# Designing a minibinder against a DUF4258 domain-containing protein

Our target is a DUF4258 domain-containing protein from Hyphomicrobiales.

Target sequence: MSEPPEIKLVDLAEPWNPAQATERIRSIAKGVYDLAYKRHALKQLDDRSLIMGDLTFLLKNGFVYEPGVSATRPPFWKYQIQCTTPNSKNREVRAVVIPDWKRKGIKVVTVMWADEPVQGG

Starting minibinder: MSKEEIAEKMLESLKKRGVKLSKEEEEDFKLIVRANLEWLKEIASKIPKDRARDYIISQFVMNFAGEPEEVALNMDKVVKENIKDIIEWVLSQ

Computed backbone of the complex, before any changes:
């Protein structure tokens, strides 16, 4: 199938602004992609009575409100994406994710309630 | 067969290969297996049928790459030994 109009390499430079991150993470998550997760992120889902369907819903429909921050290894960047999910009982869920636009992947580092106090936050 | 039963069978396959895990490590293994099964089922309609086997194997191998080395090294074979049950669950439920 044809690709969308030419991808502008400069426009794909990270860190993405919140609007770009929202659009691009959702775009990856609505297709077939490589989903990776750390074990503790799965435990964080379970601890909150959330399931994989909540995580994938969040990736497809969530919002990023802050610009990305550098991940431990260049050239990767981390984003916080959040929204309410099917089993969250109207509480917003937040995931810290590392998208990979080129390879169509998303790594989930952390899952929490968006209203939880964060260190430094 | 339920995703819980598949996770138990995959754990049995791992143990038959000589991998020794603590009780906590066994529960973590099963948690990761169940999470992978749930995600694969969600995207099952989008996976080309002729690529489904290879894709399923690759996703399990990828998501166990950060686990204890003896688990990671055996996941390709463990998934292959259980692939029939995995595909049936992922595609028919």
């Amino acid at each position: 199938m044809s690709e969308p109009p030419e991808i502008k390499l400069v426009d794909l430079a990270e860190p993405w602004n919140p609007a770009q991150a929202t659009e691009r993470i959702r775009s990856i998550a609505k297709g077939v992609y490589d989903l990776a997760y750390k074990r503790h992120a799965l435990k964080q889902l379970d601890d909150r009575s959330l399931i994989m369907g909540d995580l994938t819903f969040l990736l497809k429909n969530g919002f990023v409100y802050e610009p990305g921050v550098s991940a431990t290894r260049p050239p990767f960047w981390k984003y916080q994406i959040q929204c309410t999910t099917p089993n969250s009982k109207n509480r917003e869920v937040r995931a810290v994710v590392i998208p990979d636009w080129k390879r169509k992947g998303i790594k989930v580092v952390t899952v929490m309630w968006a209203d939880e106090p964060v260190q430094g936050g | 067969m339920s995703k819980e039963e598949i996770a138990e069978k995959m754990l049995e396959s791992l143990k038959k290969r000589g991998v020794k895990l603590s009780k906590e490590e066994e529960e973590d293994f099963k948690l990761i297996v169940r999470a992978n099964l749930e995600w694969l089922k969600e995207i099952a309609s989008k996976i080309p049928k002729d690529r489904a086997r290879d894709y399923i194997i690759s996703q399990f191998v990828m998501n166990f790459a950060g686990e204890p080395e003896e688990v990671a090294l055996n996941m390709d074979k463990v998934v292959k030994e259980n692939i029939k049950d995995i595909i049936e669950w992922v595609l028919s439920q």

Every structure and every effect on binding discussed here is a computer prediction, not a measurement.

## 1. N36Q

Let's begin in the binder's second helix with N36Q, which is predicted to be harmless. The original asparagine hydrogen-bonds to the target's Y37, as does its backbone. Glutamine, one carbon longer, keeps the side-chain bond and loses the backbone one. Nearby, the binder's I32 picks up contact with target R39, while its A35 slips away from target Y37. These shifts seem to balance out, and the starting design remains our baseline.

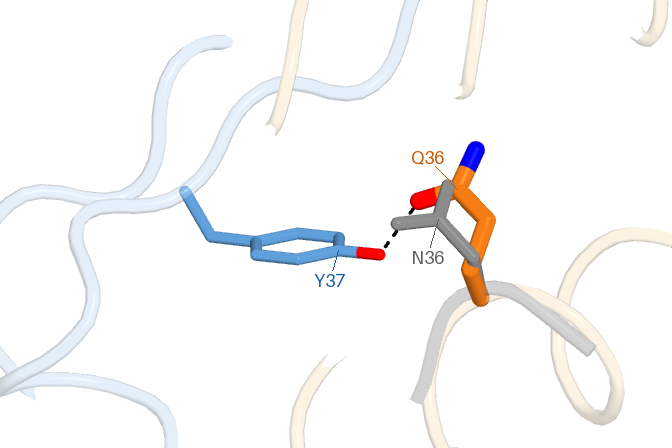
N36Q beside target Y37, with the old side chain in gray, the new one in orange and the target in blue. The close-ups each come from a single predicted structure, whose polar contacts are dashed; the text goes by what most predictions agree on, which may be fewer bonds.

## 2. D28K

With D28K, predicted affinity falls sharply. The aspartate, also in the second helix, lies against the target's R39 and forms salt bridges with both R39 and K43. With lysine there, the model finds no convincing placement for the binder. The likely reason is electrostatic: we have removed an acid from a positive patch and offered it another positive charge.

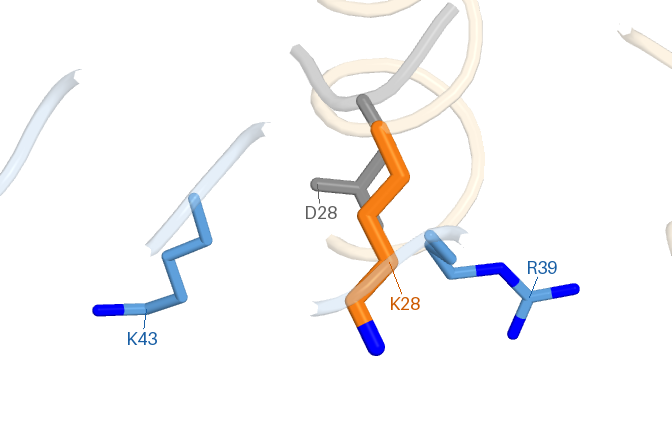
D28K with target residues R39 and K43.

## 3. L31W

One helical turn along, L31W scores far below the baseline. The leucine nestles against L42 and K43, in a helix of the target. The tryptophan variant has no reliable bound arrangement, so we cannot inspect its contacts, but the large, rigid ring may simply not suit the space between the helices.

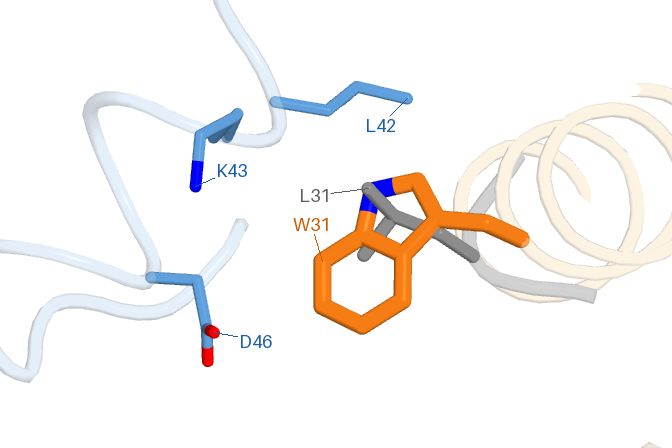
L31W with target residues L42, K43 and D46.

## 4. N36L

Back at position 36, N36L is expected to be a weaker binder. Leucine still touches the target's Y37, but the hydrogen bonds are gone. Glutamine kept a polar link to that tyrosine and was tolerated, so we can infer that filling the space is not enough here. We leave the asparagine in place.

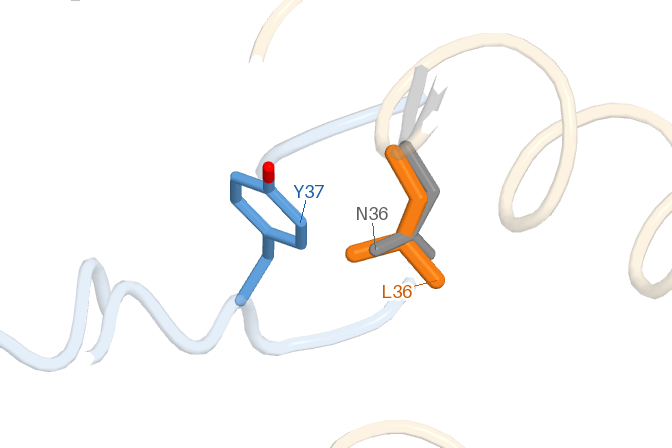
N36L next to target Y37.

## 5. L31A

L31A is predicted to be very harmful. Alanine's methyl group has little of the reach that lets leucine meet target L42 and K43, and the complex is no longer modelled with any certainty. Put this beside the tryptophan result, and position 31 appears to call for a hydrophobic side chain of about leucine's size.

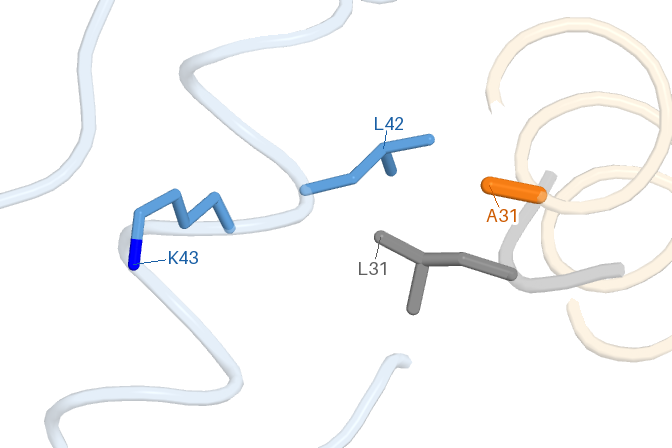
L31A with target residues L42 and K43.

## 6. M62E

Now we move to the binder's third helix, where M62E brings a steep fall in predicted affinity. Methionine lies along a strand of the target, touching D34, L35 and A36. With glutamate, no dependable binding mode emerges. Plausibly we pay twice, once for losing a flexible hydrophobic contact and again for bringing a negative charge near the target's D34.

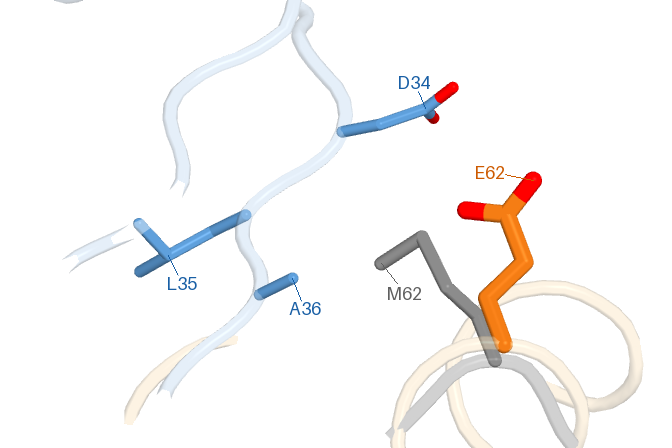
M62E with target residues D34, L35 and A36.

## 7. N63A

Next door, N63A is expected to be a much weaker binder. The asparagine hydrogen-bonds to the backbone of target L35 and Y37, and also rests against Y37. An amide can both donate and accept hydrogen bonds, which makes it a natural partner for exposed backbone. Alanine's side chain can do neither, which may be why the model cannot settle on a bound position.

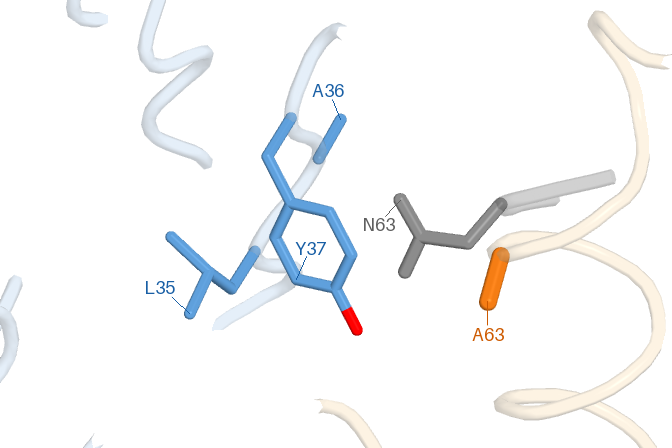
N63A with target residues L35, A36 and Y37.

## 8. E38L

E38L, in the second helix, scores below the baseline. The glutamate touches the target's M52 and hydrogen-bonds to its backbone. Leucine might seem a reasonable neighbor for methionine, but its side chain cannot make that bond. The variant's placement is uncertain, so the lost polar contact is only a tentative explanation.

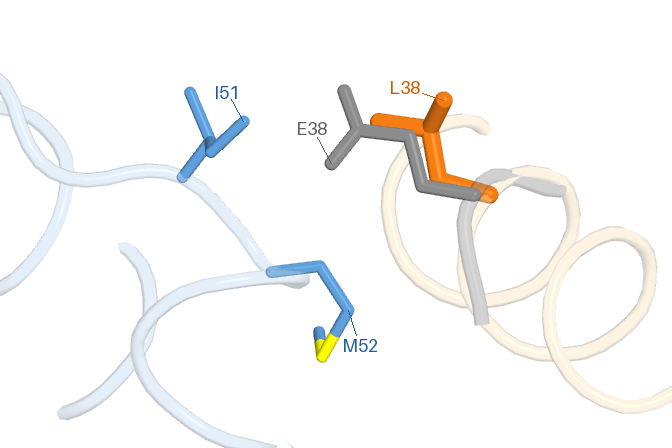
E38L with target residues I51 and M52.

## 9. E42T

For E42T, predicted affinity is essentially unchanged. The glutamate leans on the target's T56, hydrogen-bonds to it and forms a salt bridge with target K60. The shorter threonine only grazes T56. So a residue can look busy and apparently contribute little, perhaps because water competes well for these polar groups. With no clear gain, the baseline keeps its glutamate.

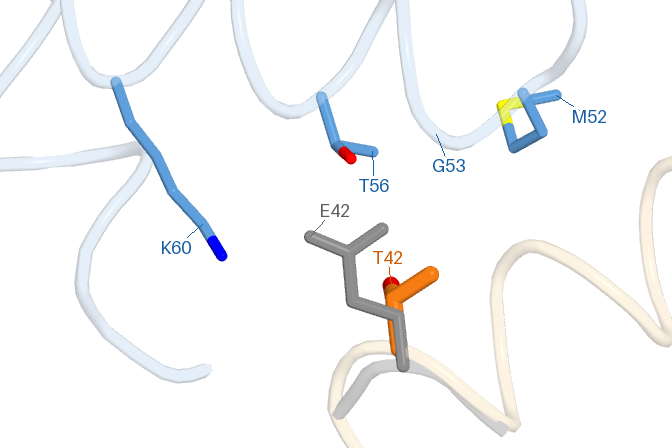
E42T with target residues M52, G53, T56 and K60.

## 10. N36D

N36D is predicted to be helpful. Aspartate has nearly the shape of asparagine, preserves both the side-chain and backbone hydrogen bonds to target Y37, and now also sits snugly against that residue. Elsewhere, contacts drop away: binder Y55 with target V32, binder Q59 with target D34, and binder M62 with target L35.

That exchange does not obviously explain a gain. A carboxylate may be a better acceptor for the tyrosine's hydroxyl, or may suit the positive charges nearby, although no new salt bridge appears. We carry N36D forward as the new baseline.

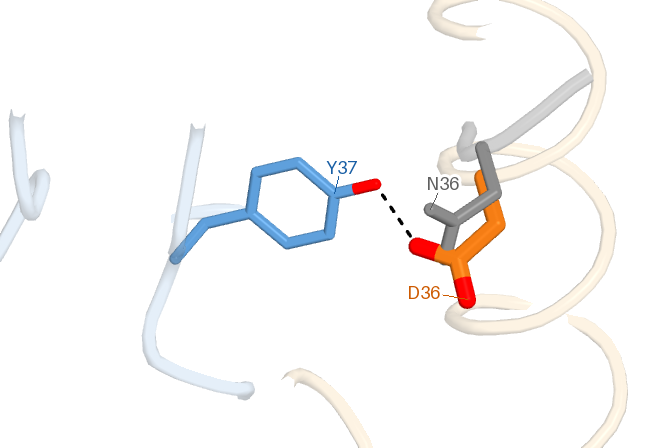
N36D beside target Y37.

## 11. E67R

On this new baseline, E67R lowers predicted affinity. Position 67 sits in a binder loop, where glutamate forms a salt bridge with the target's R39. The mutation leaves an arginine close to that arginine, so an attraction probably becomes a repulsion. As with D28K, this part of the target seems unreceptive to positive charge.

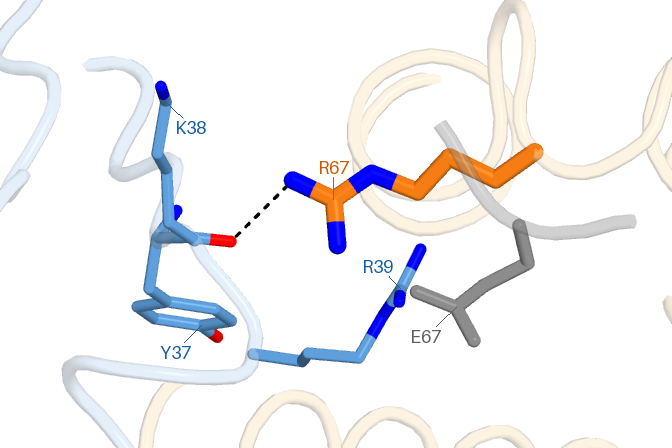
E67R with target residues Y37, K38 and R39.

## 12. I32T

I32T, in the second helix, is predicted to be harmful. Isoleucine and threonine both contact the target's L42, but threonine is smaller and partly polar, so it probably makes a poorer partner for leucine. Farther along, the binder's K46 also ends up near the target's K60, an unfavorable pairing of like charges. Either change could contribute, and we keep isoleucine.

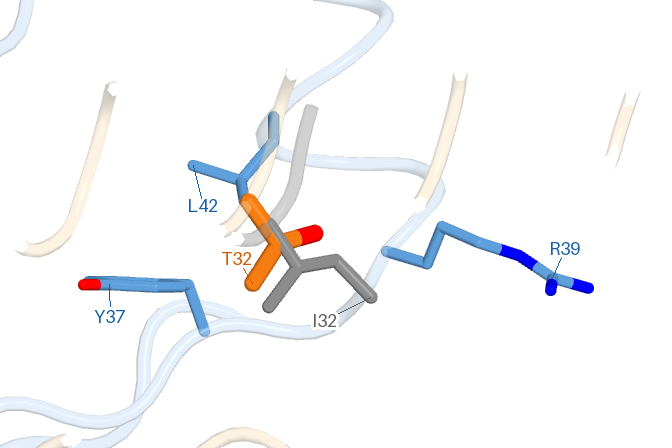
I32T with target residues Y37, R39 and L42.

## 13. A35L

A35L scores far below the baseline. This small residue in the second helix tucks against target Y37 and L42, close enough for its backbone to hydrogen-bond to Y37. With leucine, the model gives no trustworthy complex. The simplest reading is that there is no spare room, and a larger side chain holds the helix away from the target.

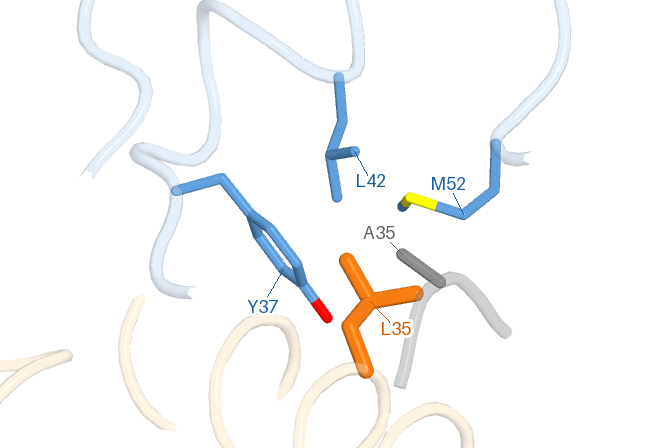
A35L with target residues Y37, L42 and M52.

## 14. W39F

With W39F, predicted affinity rises. Tryptophan, in the second helix, fills a largely hydrophobic site formed by target Y33, L35, M52 and T56, and phenylalanine reaches those same residues with a smaller ring. Around it, the binder's K46 gains contact with target K30 and G31, and its Y55 returns to target V32. Meanwhile, binder E38 loses its hydrogen bond to the target's M52 backbone, and binder E42 loses its polar links to target T56 and K60.

Perhaps the compact, wholly nonpolar ring lets the surfaces fit together better. Notice, too, that E38's hydrogen bond can go without a net penalty, which weakens our explanation for E38L. The baseline is now N36D/W39F.

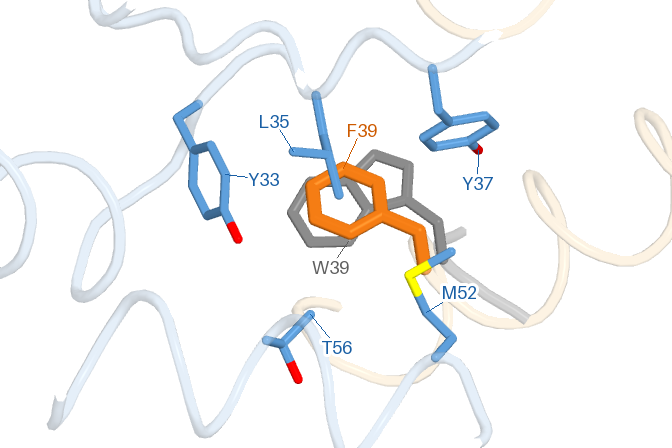
W39F with target residues Y33, L35, Y37, M52 and T56.

## 15. Y55F

Y55F, in the third helix, is predicted to be harmless. Tyrosine touches the target's V32 and hydrogen-bonds to the backbone of its Y33. Phenylalanine gives up that bond but lies against both of these loop residues. The hydroxyl therefore looks dispensable, or the extra packing makes up for it. The baseline retains tyrosine.

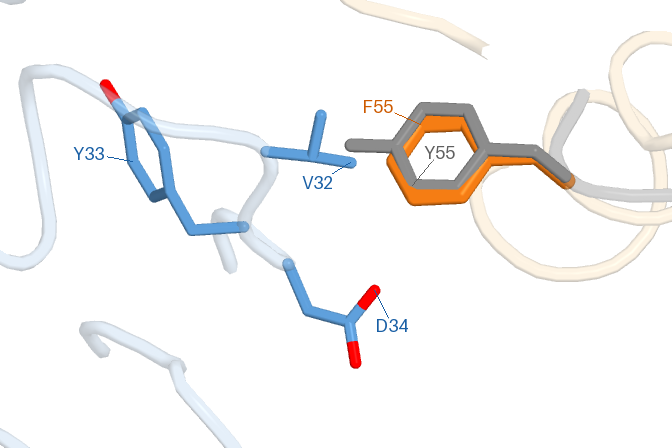
Y55F with target residues V32, Y33 and D34.

## 16. L31W

We return to L31W, now on the N36D/W39F baseline, and it is expected to be a far weaker binder. This time we have a modelled complex to examine. Tryptophan keeps leucine's contacts with target L42 and K43 and extends to target D46, but the binder's D28 loses its salt bridge to K43. The bulky ring seems to disturb its neighbors, and touching more of the target does not compensate.

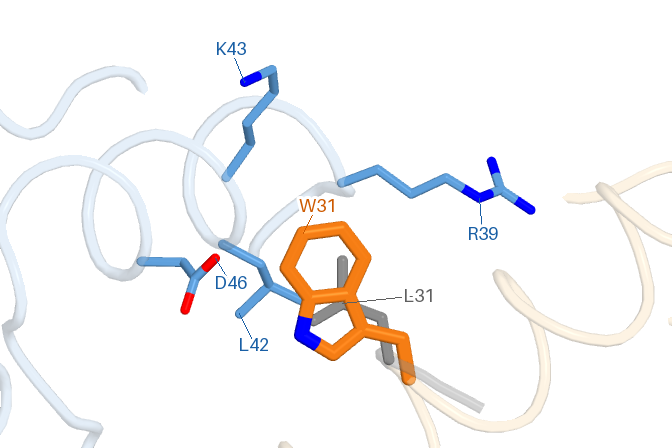
L31W with target residues R39, L42, K43 and D46.

## 17. F39Y

F39Y adds just a hydroxyl, and predicted affinity falls a long way. The ring still meets target Y33, L35, M52 and T56, and it gains a hydrogen bond to the Y33 backbone. The binder's E42 even recovers its salt bridge with target K60, although its K46 loses contact with target K30 and G31.

These contacts hardly account for so large a drop. One possibility is that burying a hydroxyl at the tip of the ring costs more, in lost hydration or in fit, than the new bond repays. Phenylalanine stays.

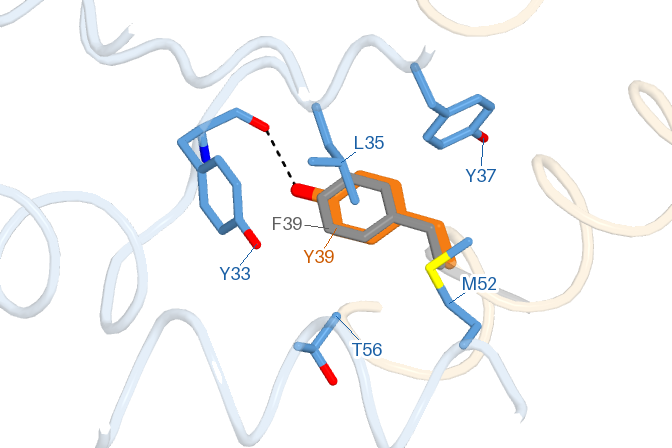
F39Y with target residues Y33, L35, Y37, M52 and T56.

## 18. N63L

N63L is predicted to be harmful. Leucine is close to asparagine in size and touches target A36 and Y37, but it cannot hydrogen-bond to the backbone of target L35 and Y37. The binder's A35 also loses its backbone bond to Y37, and its K46 loses packing with target K30 and G31. Since alanine was unfavorable here too, the amide's hydrogen bonds are probably what this position supplies.

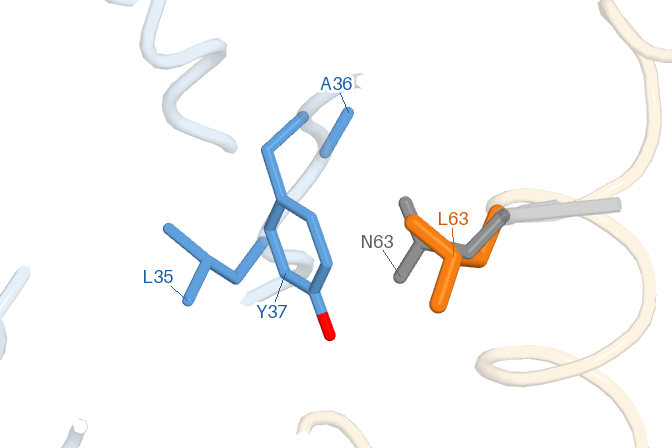
N63L with target residues L35, A36 and Y37.

## 19. E67S

E67S scores about level with the baseline. The salt bridge to target R39 disappears, and serine makes no lasting contact with the target. This suggests that the earlier penalty for E67R came more from adding a positive charge than from losing the bridge, though the two were tested on different baselines. We keep the glutamate.

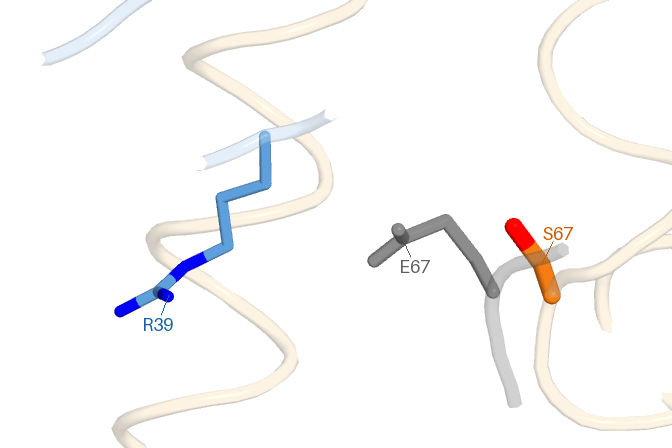
E67S near target R39.

## What this target wants from a binder

The best design overall is N36D/W39F. It is expected to be a much stronger binder than the starting design, and its interface is modelled with confidence.

Final minibinder: MSKEEIAEKMLESLKKRGVKLSKEEEEDFKLIVRADLEFLKEIASKIPKDRARDYIISQFVMNFAGEPEEVALNMDKVVKENIKDIIEWVLSQ

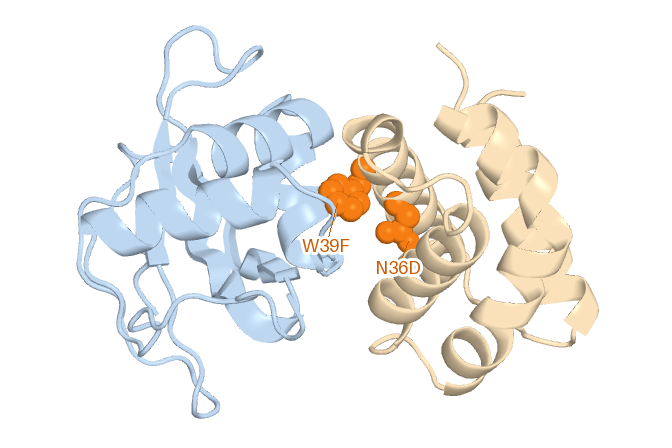
The final complex, with the target in pale blue, the binder in pale orange and the side chains changed by N36D/W39F as orange spheres.

So what do the predictions favor? Along the binder's second helix, they favor hydrophobic side chains of carefully matched size. Against the target's L42, that means leucine at 31, isoleucine at 32 and a small alanine at 35. In the site formed by target Y33, L35, M52 and T56, phenylalanine at 39 is preferred to tryptophan and strongly preferred to tyrosine. From the third helix, methionine at 62 covers the target's strand.

They also favor precise polar contacts around the target's Y37: a hydrogen-bonding side chain at binder position 36, with aspartate the best of those tried, and asparagine at 63 to engage the backbone. Opposite target R39 and K43, they favor keeping the aspartate at 28. Glutamate is preferred to leucine at 38, for reasons that remain unclear. There is more freedom at 42, 55 and 67, each of which can give up a polar contact at little predicted cost.

The things to avoid, by these predictions, are positive charge facing the target's R39, extra bulk at binder positions 31 and 35, smaller side chains at 31 and 32, an acid at 62, and nonpolar replacements at 36 and 63.